# Substitutions in a helical minibinder against a bacterial flavodoxin domain

The starting design is a 64-residue minibinder whose three helices lie across a largely hydrophobic surface of a bacterial flavodoxin domain-containing protein.

Target: MKENKILVTYATMSGSSQEIAEFVLTELQQQSYAAEIQPCRMVKNLNAFSAVVLGTPLYMFHLHKDALRFLSRHQKALRAMPVALFAGGLYVSNTEEDRQEVQRQMTAELAKFPWLTPSSLLLVGGRFDPDLLRFPYNLIPALKQSEPSDLRDWNAIRDWAHSLPSLFATQTESPVAHARREA

Starting binder: MSILDILSGKGKNKEPKEFAFAISDLAYWYDNYIDNEDGDEKIDEEYEKAMEKFLKALEWFEKQ

Here is the predicted structure of the unmutated complex.
């Protein structure tokens, strides 16, 4: 495969973000793009990759710590390539009001990384399973008694994954050549 | 108001939002706390602060 390889990387608590990352990988590969998947904590360096897709849960205003560490650890390489993000939370509905609230939460969390301007950001619903609750969520009886749900919009995820290669190609242009074309 | 509404950030009242923040903060600092191989005292301090805030917020929630 060519040196234009996309890394799909993810952090996950219950496997929901991993499943999304695997789906994005499959969609990219089916469209004949070179892509590879690794969990965030296993990525040693970004030397083989020209773009990154990072997936993570968004837990009530916070990204998963493995995603945060990945961003901090690989900042230098990530500044030099396109980065697309997807995030899922405990609940994300499709109402415009709820999407705006999740967007505000994501914007606040990404403010910790002022050097990062994602090429694309997808906010999706998550999978809730009361049997998979971790500390401190498992201390809240109302959550343990809630019905399981799956709010992931696979059509939106598919459309998003298909949009990424053209976005990545635009962002790898020389800034001088791009600015000259836009003038 | 359901627990899921609170955790989604719905509503205008201060207390439901403080509870949602306290839960997510504790989840975040707990993950850092259990991975604190270097013994960074700031991580321990932030975890203890998040736990105190969570316990206060849980007390509020249990009265609803």
């Amino acid at each position: 495969m060519k040196e234009n390889k996309i890394l799909v990387t993810y952090a996950t608590m219950s496997g929901s973000s991993q499943e999304i990352a695997e789906f994005v990988l499959t969609e990219l590969q089916q469209q004949s793009y070179a892509a590879e998947i690794q969990p965030c904590r296993m990525v040693k360096n970004l030397n083989a990759f020209s773009a990154v897709v990072l997936g993570t849960p968004l837990y009530m205003f916070h990204l998963h710590k493995d995603a945060l560490r990945f961003l901090s650890r690989h900042q230098k390489a990530l500044r030099a390539m396109p980065v697309a993000l997807f995030a899922g939370g405990l609940y994300v509905s499709n109402t415009e009001e709820d999407r705006q609230e999740v967007q505000r939460q994501m914007t606040a969390e990404l403010a910790k990384f002022p050097w990062l301007t994602p090429s694309s950001l997808l906010l999706v619903g998550g999978r809730f399973d009361p049997d998979l609750l971790r500390f401190p969520y498992n201390l809240i009886p109302a959550l343990k008694q809630s019905e399981p749900s799956d709010l992931r919009d696979w059509n939106a995820i598919r459309d998003w994954a298909h949009s990424l290669p053209s976005l990545f190609a635009t962002q790898t242009e020389s800034p001088v050549a791009h600015a000259r074309r836009e003038a | 108001m359901s627990i899921l509404d609170i955790l989604s950030g719905k509503g205008k009242n201060k207390e439901p939002k403080e509870f949602a923040f306290a839960i997510s903060d504790l989840a975040y600092w707990y993950d850092n706390y259990i991975d604190n191989e270097d013994g960074d005292e700031k991580i321990d301090e932030e975890y203890e602060k998040a736990m105190e805030k969570f316990l206060k917020a849980l007390e509020w929630f249990e009265k609803q």

The binder's first helix sets Ile3, Leu4 and Leu7 against a target patch that includes Met60, Tyr91 and Leu143. Its second helix runs from the target's Phe61 to the stretch between Phe135 and Ile140, with polar contacts to His62, Lys65 and Arg69. The third helix covers that stretch too, reaching the target's Ala142.

All structures and outcomes here are computational predictions, untested by experiment. Each mutant is made from, and compared with, the best design so far, the incumbent.

## Leu4Phe

Leu4, in the binder's first helix, rests against the target's Tyr91 and Ser146. Modeling suggests that, with Leu4Phe, the binder gains affinity. The ring gives up Tyr91, keeps Ser146 and reaches the target's Val92, Phe128 and Leu143, probably filling a hydrophobic recess more fully than leucine can. This mutant becomes the incumbent.

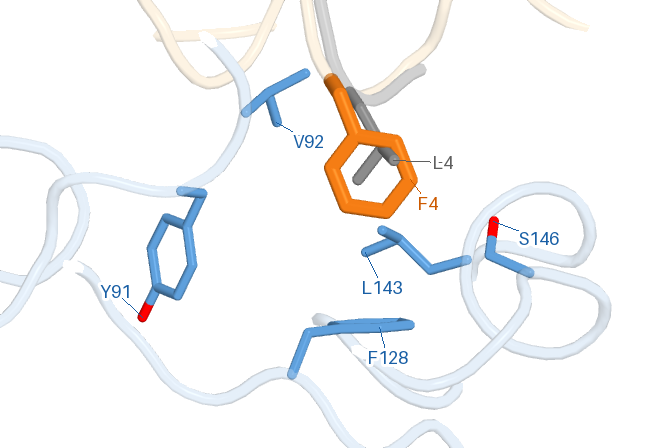
Leu4Phe, with the old side chain in gray, the new one in orange and the target's Tyr91, Val92, Phe128, Leu143 and Ser146 in blue. In every panel, a dashed line is a polar contact in that particular model; the text goes by what most predictions agree on, which may be fewer bonds.

## Phe4Leu + Asp31Tyr

Phe4 occupies that recess, while Asp31, in the second helix, lies against the target's Lys65 and forms a salt bridge with its Arg134. As far as predicted binding goes, the pair is detrimental. Tyr31 hydrogen-bonds to the target's Arg134 and Phe135 backbone, but the salt bridge is gone and Leu4 touches only Tyr91. The previous comparison makes the lost ring a likely contributor, leaving the effect of Tyr31 unresolved.

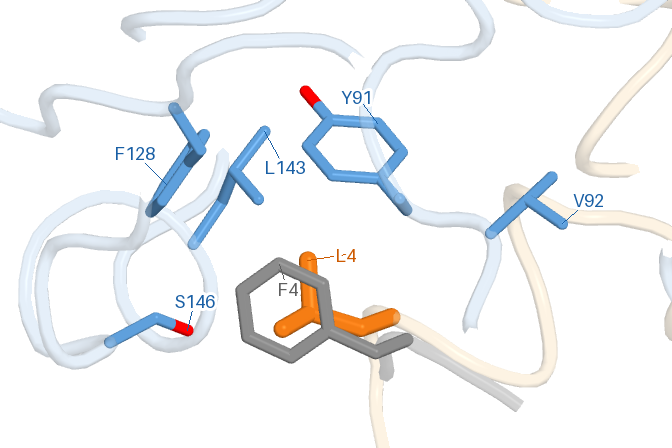
Phe4Leu beside the target's Tyr91, Val92, Phe128, Leu143 and Ser146.

## Tyr47Phe + Glu59Asp

In the binder's third helix, Tyr47 grazes the target's Phe135 and Glu59 has no lasting partner. What these substitutions do to computed binding is leave it about as it is. Phe47 settles against Phe135, apparently to little effect, and Asp59 finds no partner either. The incumbent stays.

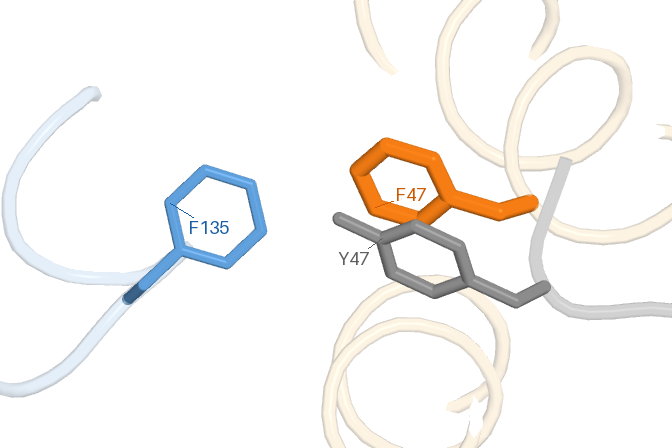
Tyr47Phe beside the target's Phe135.

## Phe4Met + Phe21Leu + Ile23Asp + Ala27Gln

Besides the binder's Phe4, this mutant alters three second-helix residues: Phe21 against the target's Phe61, Ile23 against its Tyr137 and Ile140, and Ala27 against its Pro136. Compared with the incumbent, it produces much looser predicted binding. No reliable placement emerges, so there are no new contacts to read. Removing two rings and putting a carboxylate on a hydrophobic surface could each be costly.

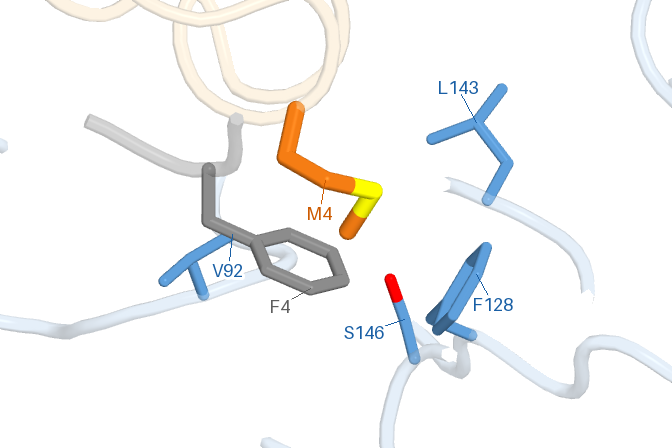
Phe4Met with the target's Val92, Phe128, Leu143 and Ser146.

## Leu26Phe

The binder's Leu26, midway along the second helix, sits on the target's Phe135 and Pro136. Modeling suggests that the binder loses affinity upon Leu26Phe. The ring keeps both partners, but the binder's Met51 comes off Phe135, and its Ile3 and Phe19 come off the target's Ile140. The added bulk probably displaces neighbors in a space leucine already fills.

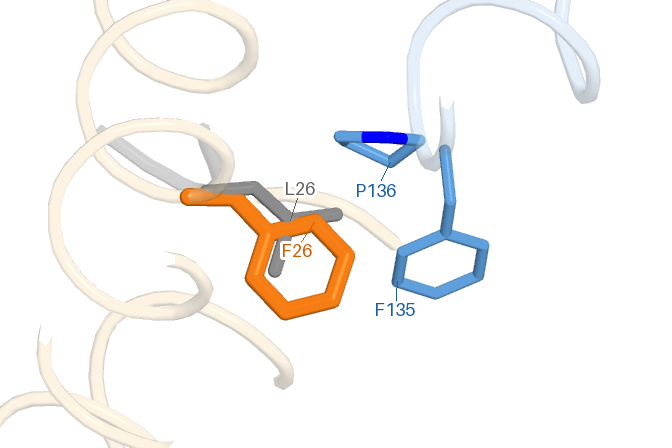
Leu26Phe against the target's Phe135 and Pro136.

## Phe4Tyr + Ser24Thr + Tyr30Phe + Asp31Trp

On the binder, Phe4 fills its recess, Ser24 hydrogen-bonds to the target's Met60 backbone, Tyr30 lies on its Phe135, and Asp31 pairs with its Arg134. For predicted binding, this set is severely detrimental. The model cannot dock the mutant with confidence. A buried hydroxyl at position 4, branching at 24 or a bulky indole replacing the charge at 31 might be responsible.

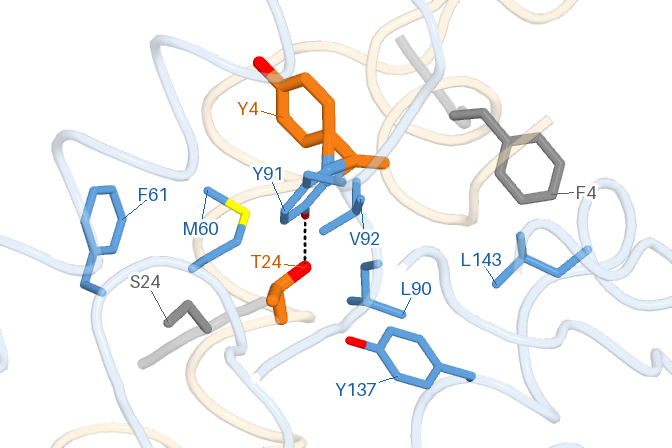
Phe4Tyr and Ser24Thr among the target's Met60, Phe61, Tyr91, Val92, Tyr137 and Leu143.

## Lys12Asp

Lys12, in the loop after the binder's first helix, makes no persistent contact with the target. Reversing its charge leaves modeled binding essentially unchanged. Asp12 is equally unengaged, which probably explains the tolerance, although the binder's Phe19 slips off the target's Ile140. The substitution is not kept.

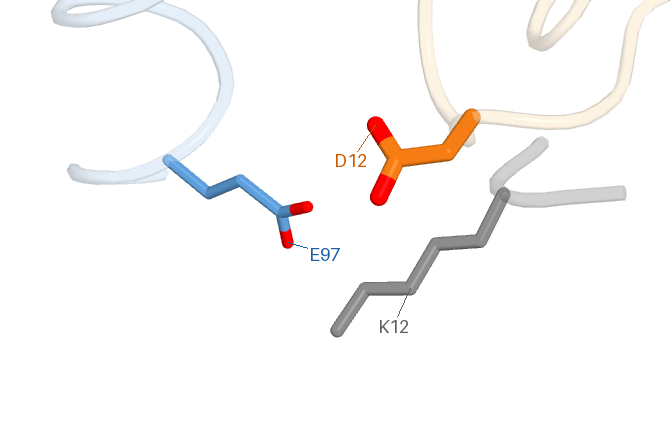
Lys12Asp with the target's Glu97.

## Lys10Gln + Ile23Met + Tyr28Leu + Tyr30Phe

Lys10, in the same binder loop, forms a salt bridge with the target's Asp98. The binder's Ile23 meets the target's Tyr137 and Ile140, its Tyr30 meets Phe135, and its Tyr28 has no steady partner. Against the incumbent, these four substitutions give far looser computed binding. The complex has no trustworthy geometry. Losing the charge pair and trading a branched side chain for flexible methionine are plausible costs, though neither is isolated.

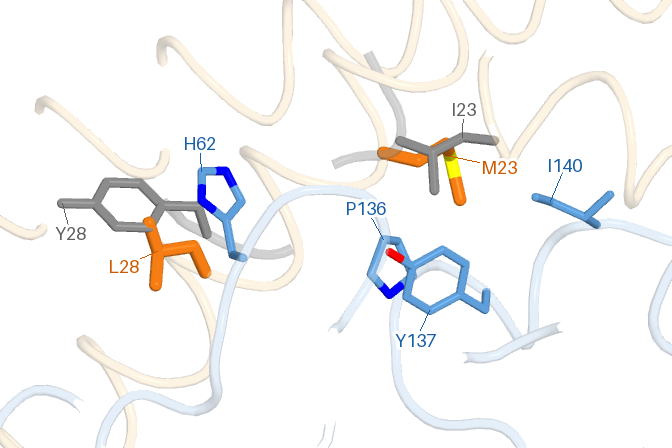
Ile23Met and Tyr28Leu near the target's His62, Pro136, Tyr137 and Ile140.

## Phe21Thr + Tyr30Leu

These two rings on the binder's second helix contact the target's Phe61 and Phe135, respectively. The model suggests that replacing both lowers affinity. Leu30 still reaches Phe135, but Thr21 only brushes Phe61, and the binder's third helix loses contacts with the target's Ile140 and Ala142. Smaller side chains probably cover these aromatic partners less well.

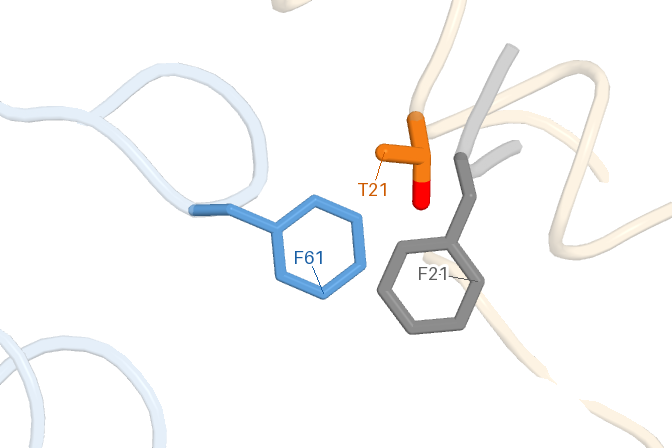
Phe21Thr beside the target's Phe61.

## Phe4Gln + Tyr30Val + Asp35Gly + Phe54Met

The binder's Phe4 sits in the recess, Tyr30 is on the target's Phe135, and Asp35 just reaches its Lys65. Phe54, in the binder's third helix, spans the target's Pro136, Leu139 and Ile140. In terms of predicted binding, the combination is very damaging. No convincing bound arrangement remains, perhaps because every helix loses an interface ring at once. Glycine may also destabilize the second helix.

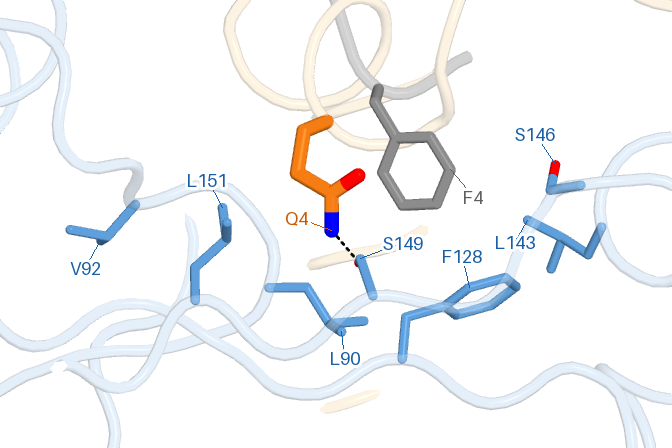
Phe4Gln with the target's Leu90, Val92, Phe128, Leu143 and Ser146.

## Phe4Gln + Phe19Tyr + Tyr30Phe + Leu58Met

Here the binder's Phe4 and Tyr30 change along with Phe19 and Leu58, which meet the target's Ile140 from the second and third helices. What this does to expected binding is weaken it. Phe30 and Met58 retain their partners, but Tyr19 disengages and Gln4 touches only the target's Leu90. A polar amide seems a poor match for the recess, although the cost may be shared.

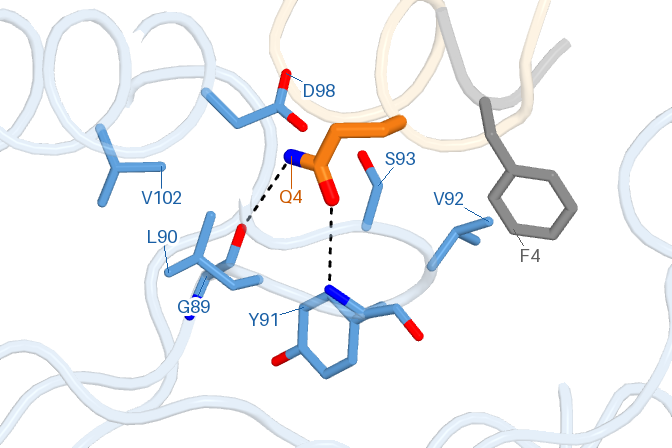
Phe4Gln near the target's Leu90, Tyr91, Val92, Ser93, Asp98 and Val102.

## Ile3Leu + Phe4Leu + Phe19Leu + Ser24Asp

The binder's Ile3, next to Phe4 in its recess, contacts the target's Ile140, Ala142 and Leu143. Its Phe19 also touches Ile140, and its Ser24 bonds to the target's Met60 backbone. Relative to the incumbent, the mutant produces looser modeled binding. Leu3 preserves its contacts, but Leu4 again retreats to the target's Tyr91, Leu19 loses hold, and Asp24 lacks the hydrogen bond. That last loss makes sense if serine acts as a donor, which a carboxylate cannot do.

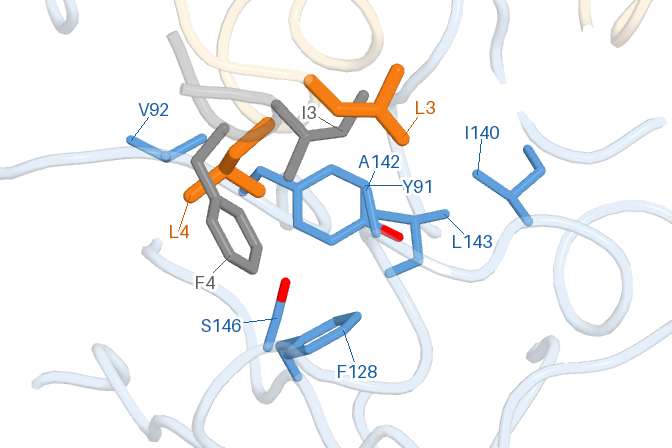
Ile3Leu and Phe4Leu with the target's Tyr91, Val92, Phe128, Ile140, Ala142, Leu143 and Ser146.

## Ala27His + Tyr47Phe

Ala27, in the binder's second helix, touches only the target's Pro136, and Tyr47 skims its Phe135. Modeling suggests that the binder gains affinity with this pair. His27 keeps Pro136, reaches the target's Met13 and Tyr137, and hydrogen-bonds to the latter, while Phe47 lies on Phe135. The imidazole seems to fill spare room with a polar partner at hand. The earlier tie involving Tyr47Phe points toward the histidine, though it is not tested alone. Both substitutions enter the incumbent.

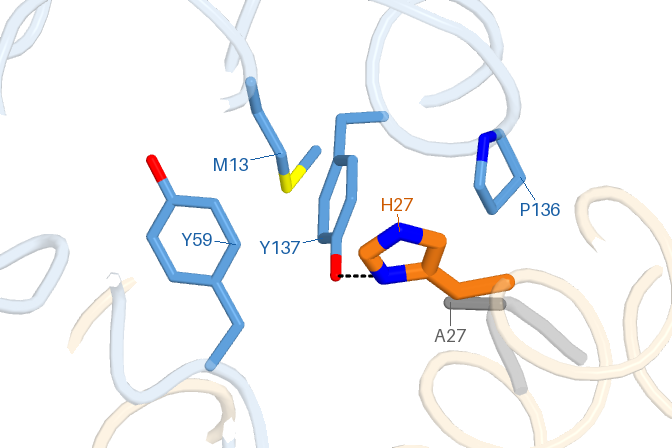
Ala27His with the target's Met13, Tyr59, Pro136 and Tyr137.

## Phe19Leu + Phe21Leu + Leu26Tyr + Tyr30Gln

Along the binder's second helix, Phe19 now grazes the target's Ile140, Phe21 meets its Phe61, and Leu26 and Tyr30 share its Phe135. As far as computed binding goes, these substitutions are strongly detrimental. The model finds no dependable orientation. Tyrosine may crowd position 26 as phenylalanine seemed to, while the other changes strip away aromatic surface.

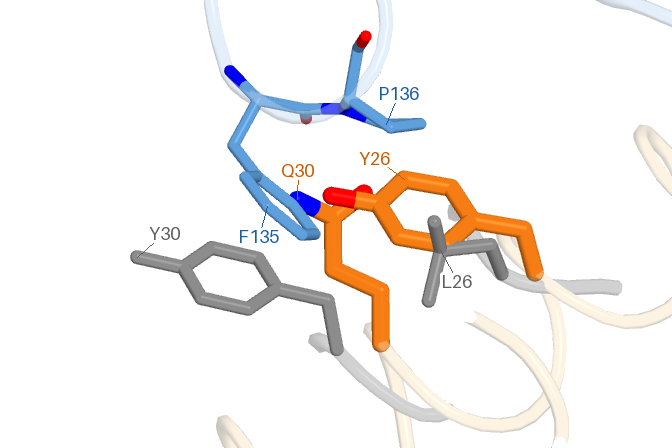
Leu26Tyr and Tyr30Gln, laid onto the incumbent's pose, with the target's Phe135 and Pro136.

## Ile3Phe

The binder's Ile3 nestles among the target's Ile140, Ala142 and Leu143. The predicted effect of Ile3Phe on binding is to weaken it. Phe3 keeps all three partners, and the binder's Leu7 even picks up the target's Leu90, so the contacts do not explain the loss.

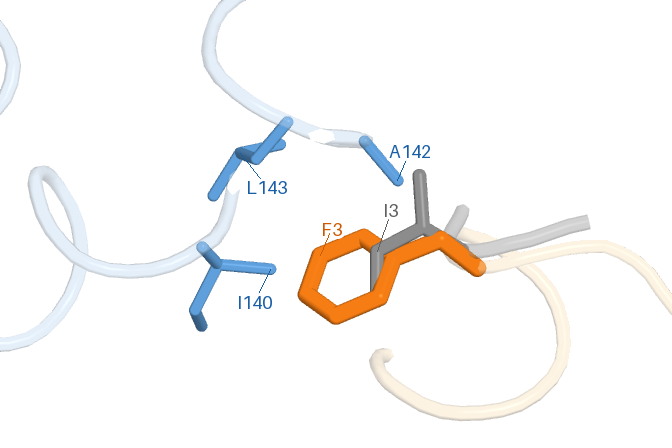
Ile3Phe against the target's Ile140, Ala142 and Leu143.

## Ala20Asn + Ile23Asn + Ser24Val + Asp35Asn

The binder's Ala20, Ile23 and Ser24 cluster around the target's Met60, with Ile23 also on its Tyr137 and Ile140. Further along that helix, Asp35 pairs with the target's Lys65. Compared with the incumbent, this mutant produces much looser predicted binding. Its position on the target is unresolved. Amides in a hydrophobic cluster, branching at 24 and a lost charge pair are all possible causes.

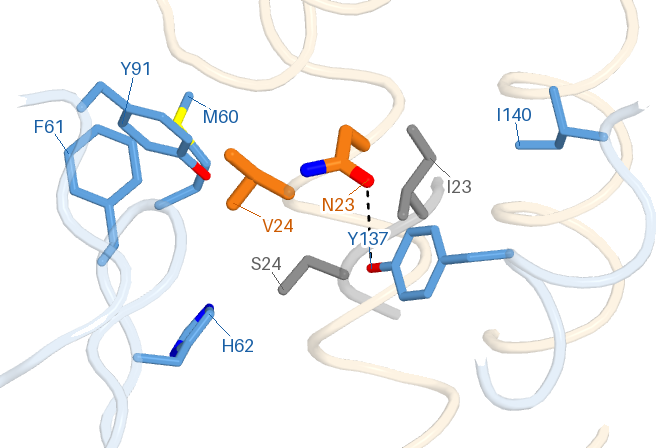
Ile23Asn and Ser24Val near the target's Met60, Phe61, His62, Tyr91, Tyr137 and Ile140.

## Gly11Ala + Pro16Gly + Phe21Tyr + Asn32Glu

The binder's Gly11, in the loop, and Pro16 and Asn32, in the second helix, have no stable target contacts, while Phe21 rests on the target's Phe61. Modeling suggests that the binder gains affinity upon these substitutions. Glu32 forms a salt bridge with the target's Lys65, Tyr21 keeps the aromatic contact, and Ala11 and Gly16 remain unengaged. The added charge pair is a plausible contributor, but no single change can be credited. All four are carried forward.

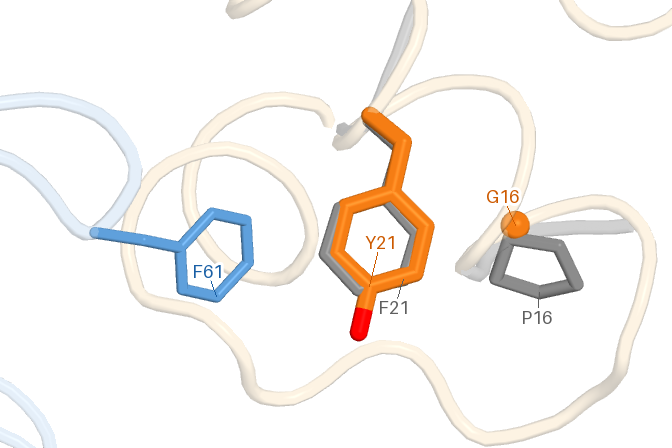
Phe21Tyr and Pro16Gly with the target's Phe61.

## The resulting design

The best design overall carries Leu4Phe + Gly11Ala + Pro16Gly + Phe21Tyr + Ala27His + Asn32Glu + Tyr47Phe. It is predicted to bind far better than the start, with a confidently modeled interface.

Final binder: MSIFDILSGKAKNKEGKEFAYAISDLHYWYDEYIDNEDGDEKIDEEFEKAMEKFLKALEWFEKQ

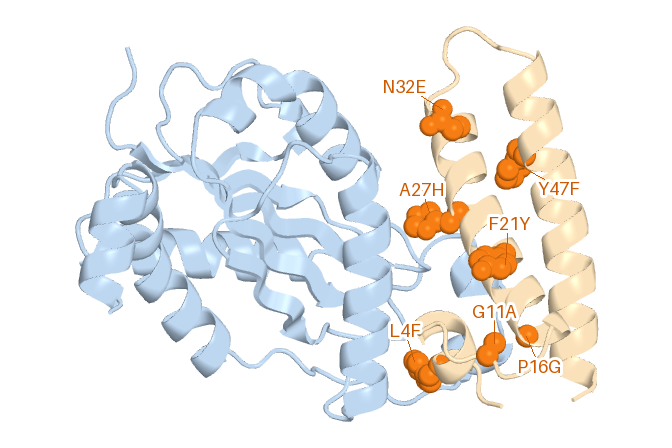
The final complex, with the target in pale blue, the binder in pale orange and side chains that differ from the start as orange spheres.

## What this target wants from a binder

The predictions favor hydrophobic side chains sized to each site. The clearest case is phenylalanine at binder position 4, against the target's Phe128 and Leu143. At binder positions 3 and 26 they prefer isoleucine and leucine, respectively, to phenylalanine, so extra bulk is no general remedy.

Evidence elsewhere comes from combined substitutions and retained contacts. The favored binder keeps Leu7 and Ile23 on the target's Met60 and Tyr137, an aromatic at 21 on its Phe61, Tyr30 and Met51 on its Phe135, and Phe54 and Leu58 on its Ile140. Polar groups have specific partners: the binder's Ser24 bonds to the target's Met60 backbone and His27 to its Tyr137, while the binder's Glu32 and Asp35 pair with the target's Lys65, and Lys10 with its Asp98.

The models argue against polar replacements at binder positions 4 and 23, giving up serine at 24, and removing several interface rings together. Binder positions 12 and 59, which have no steady target contact, appear to offer more freedom.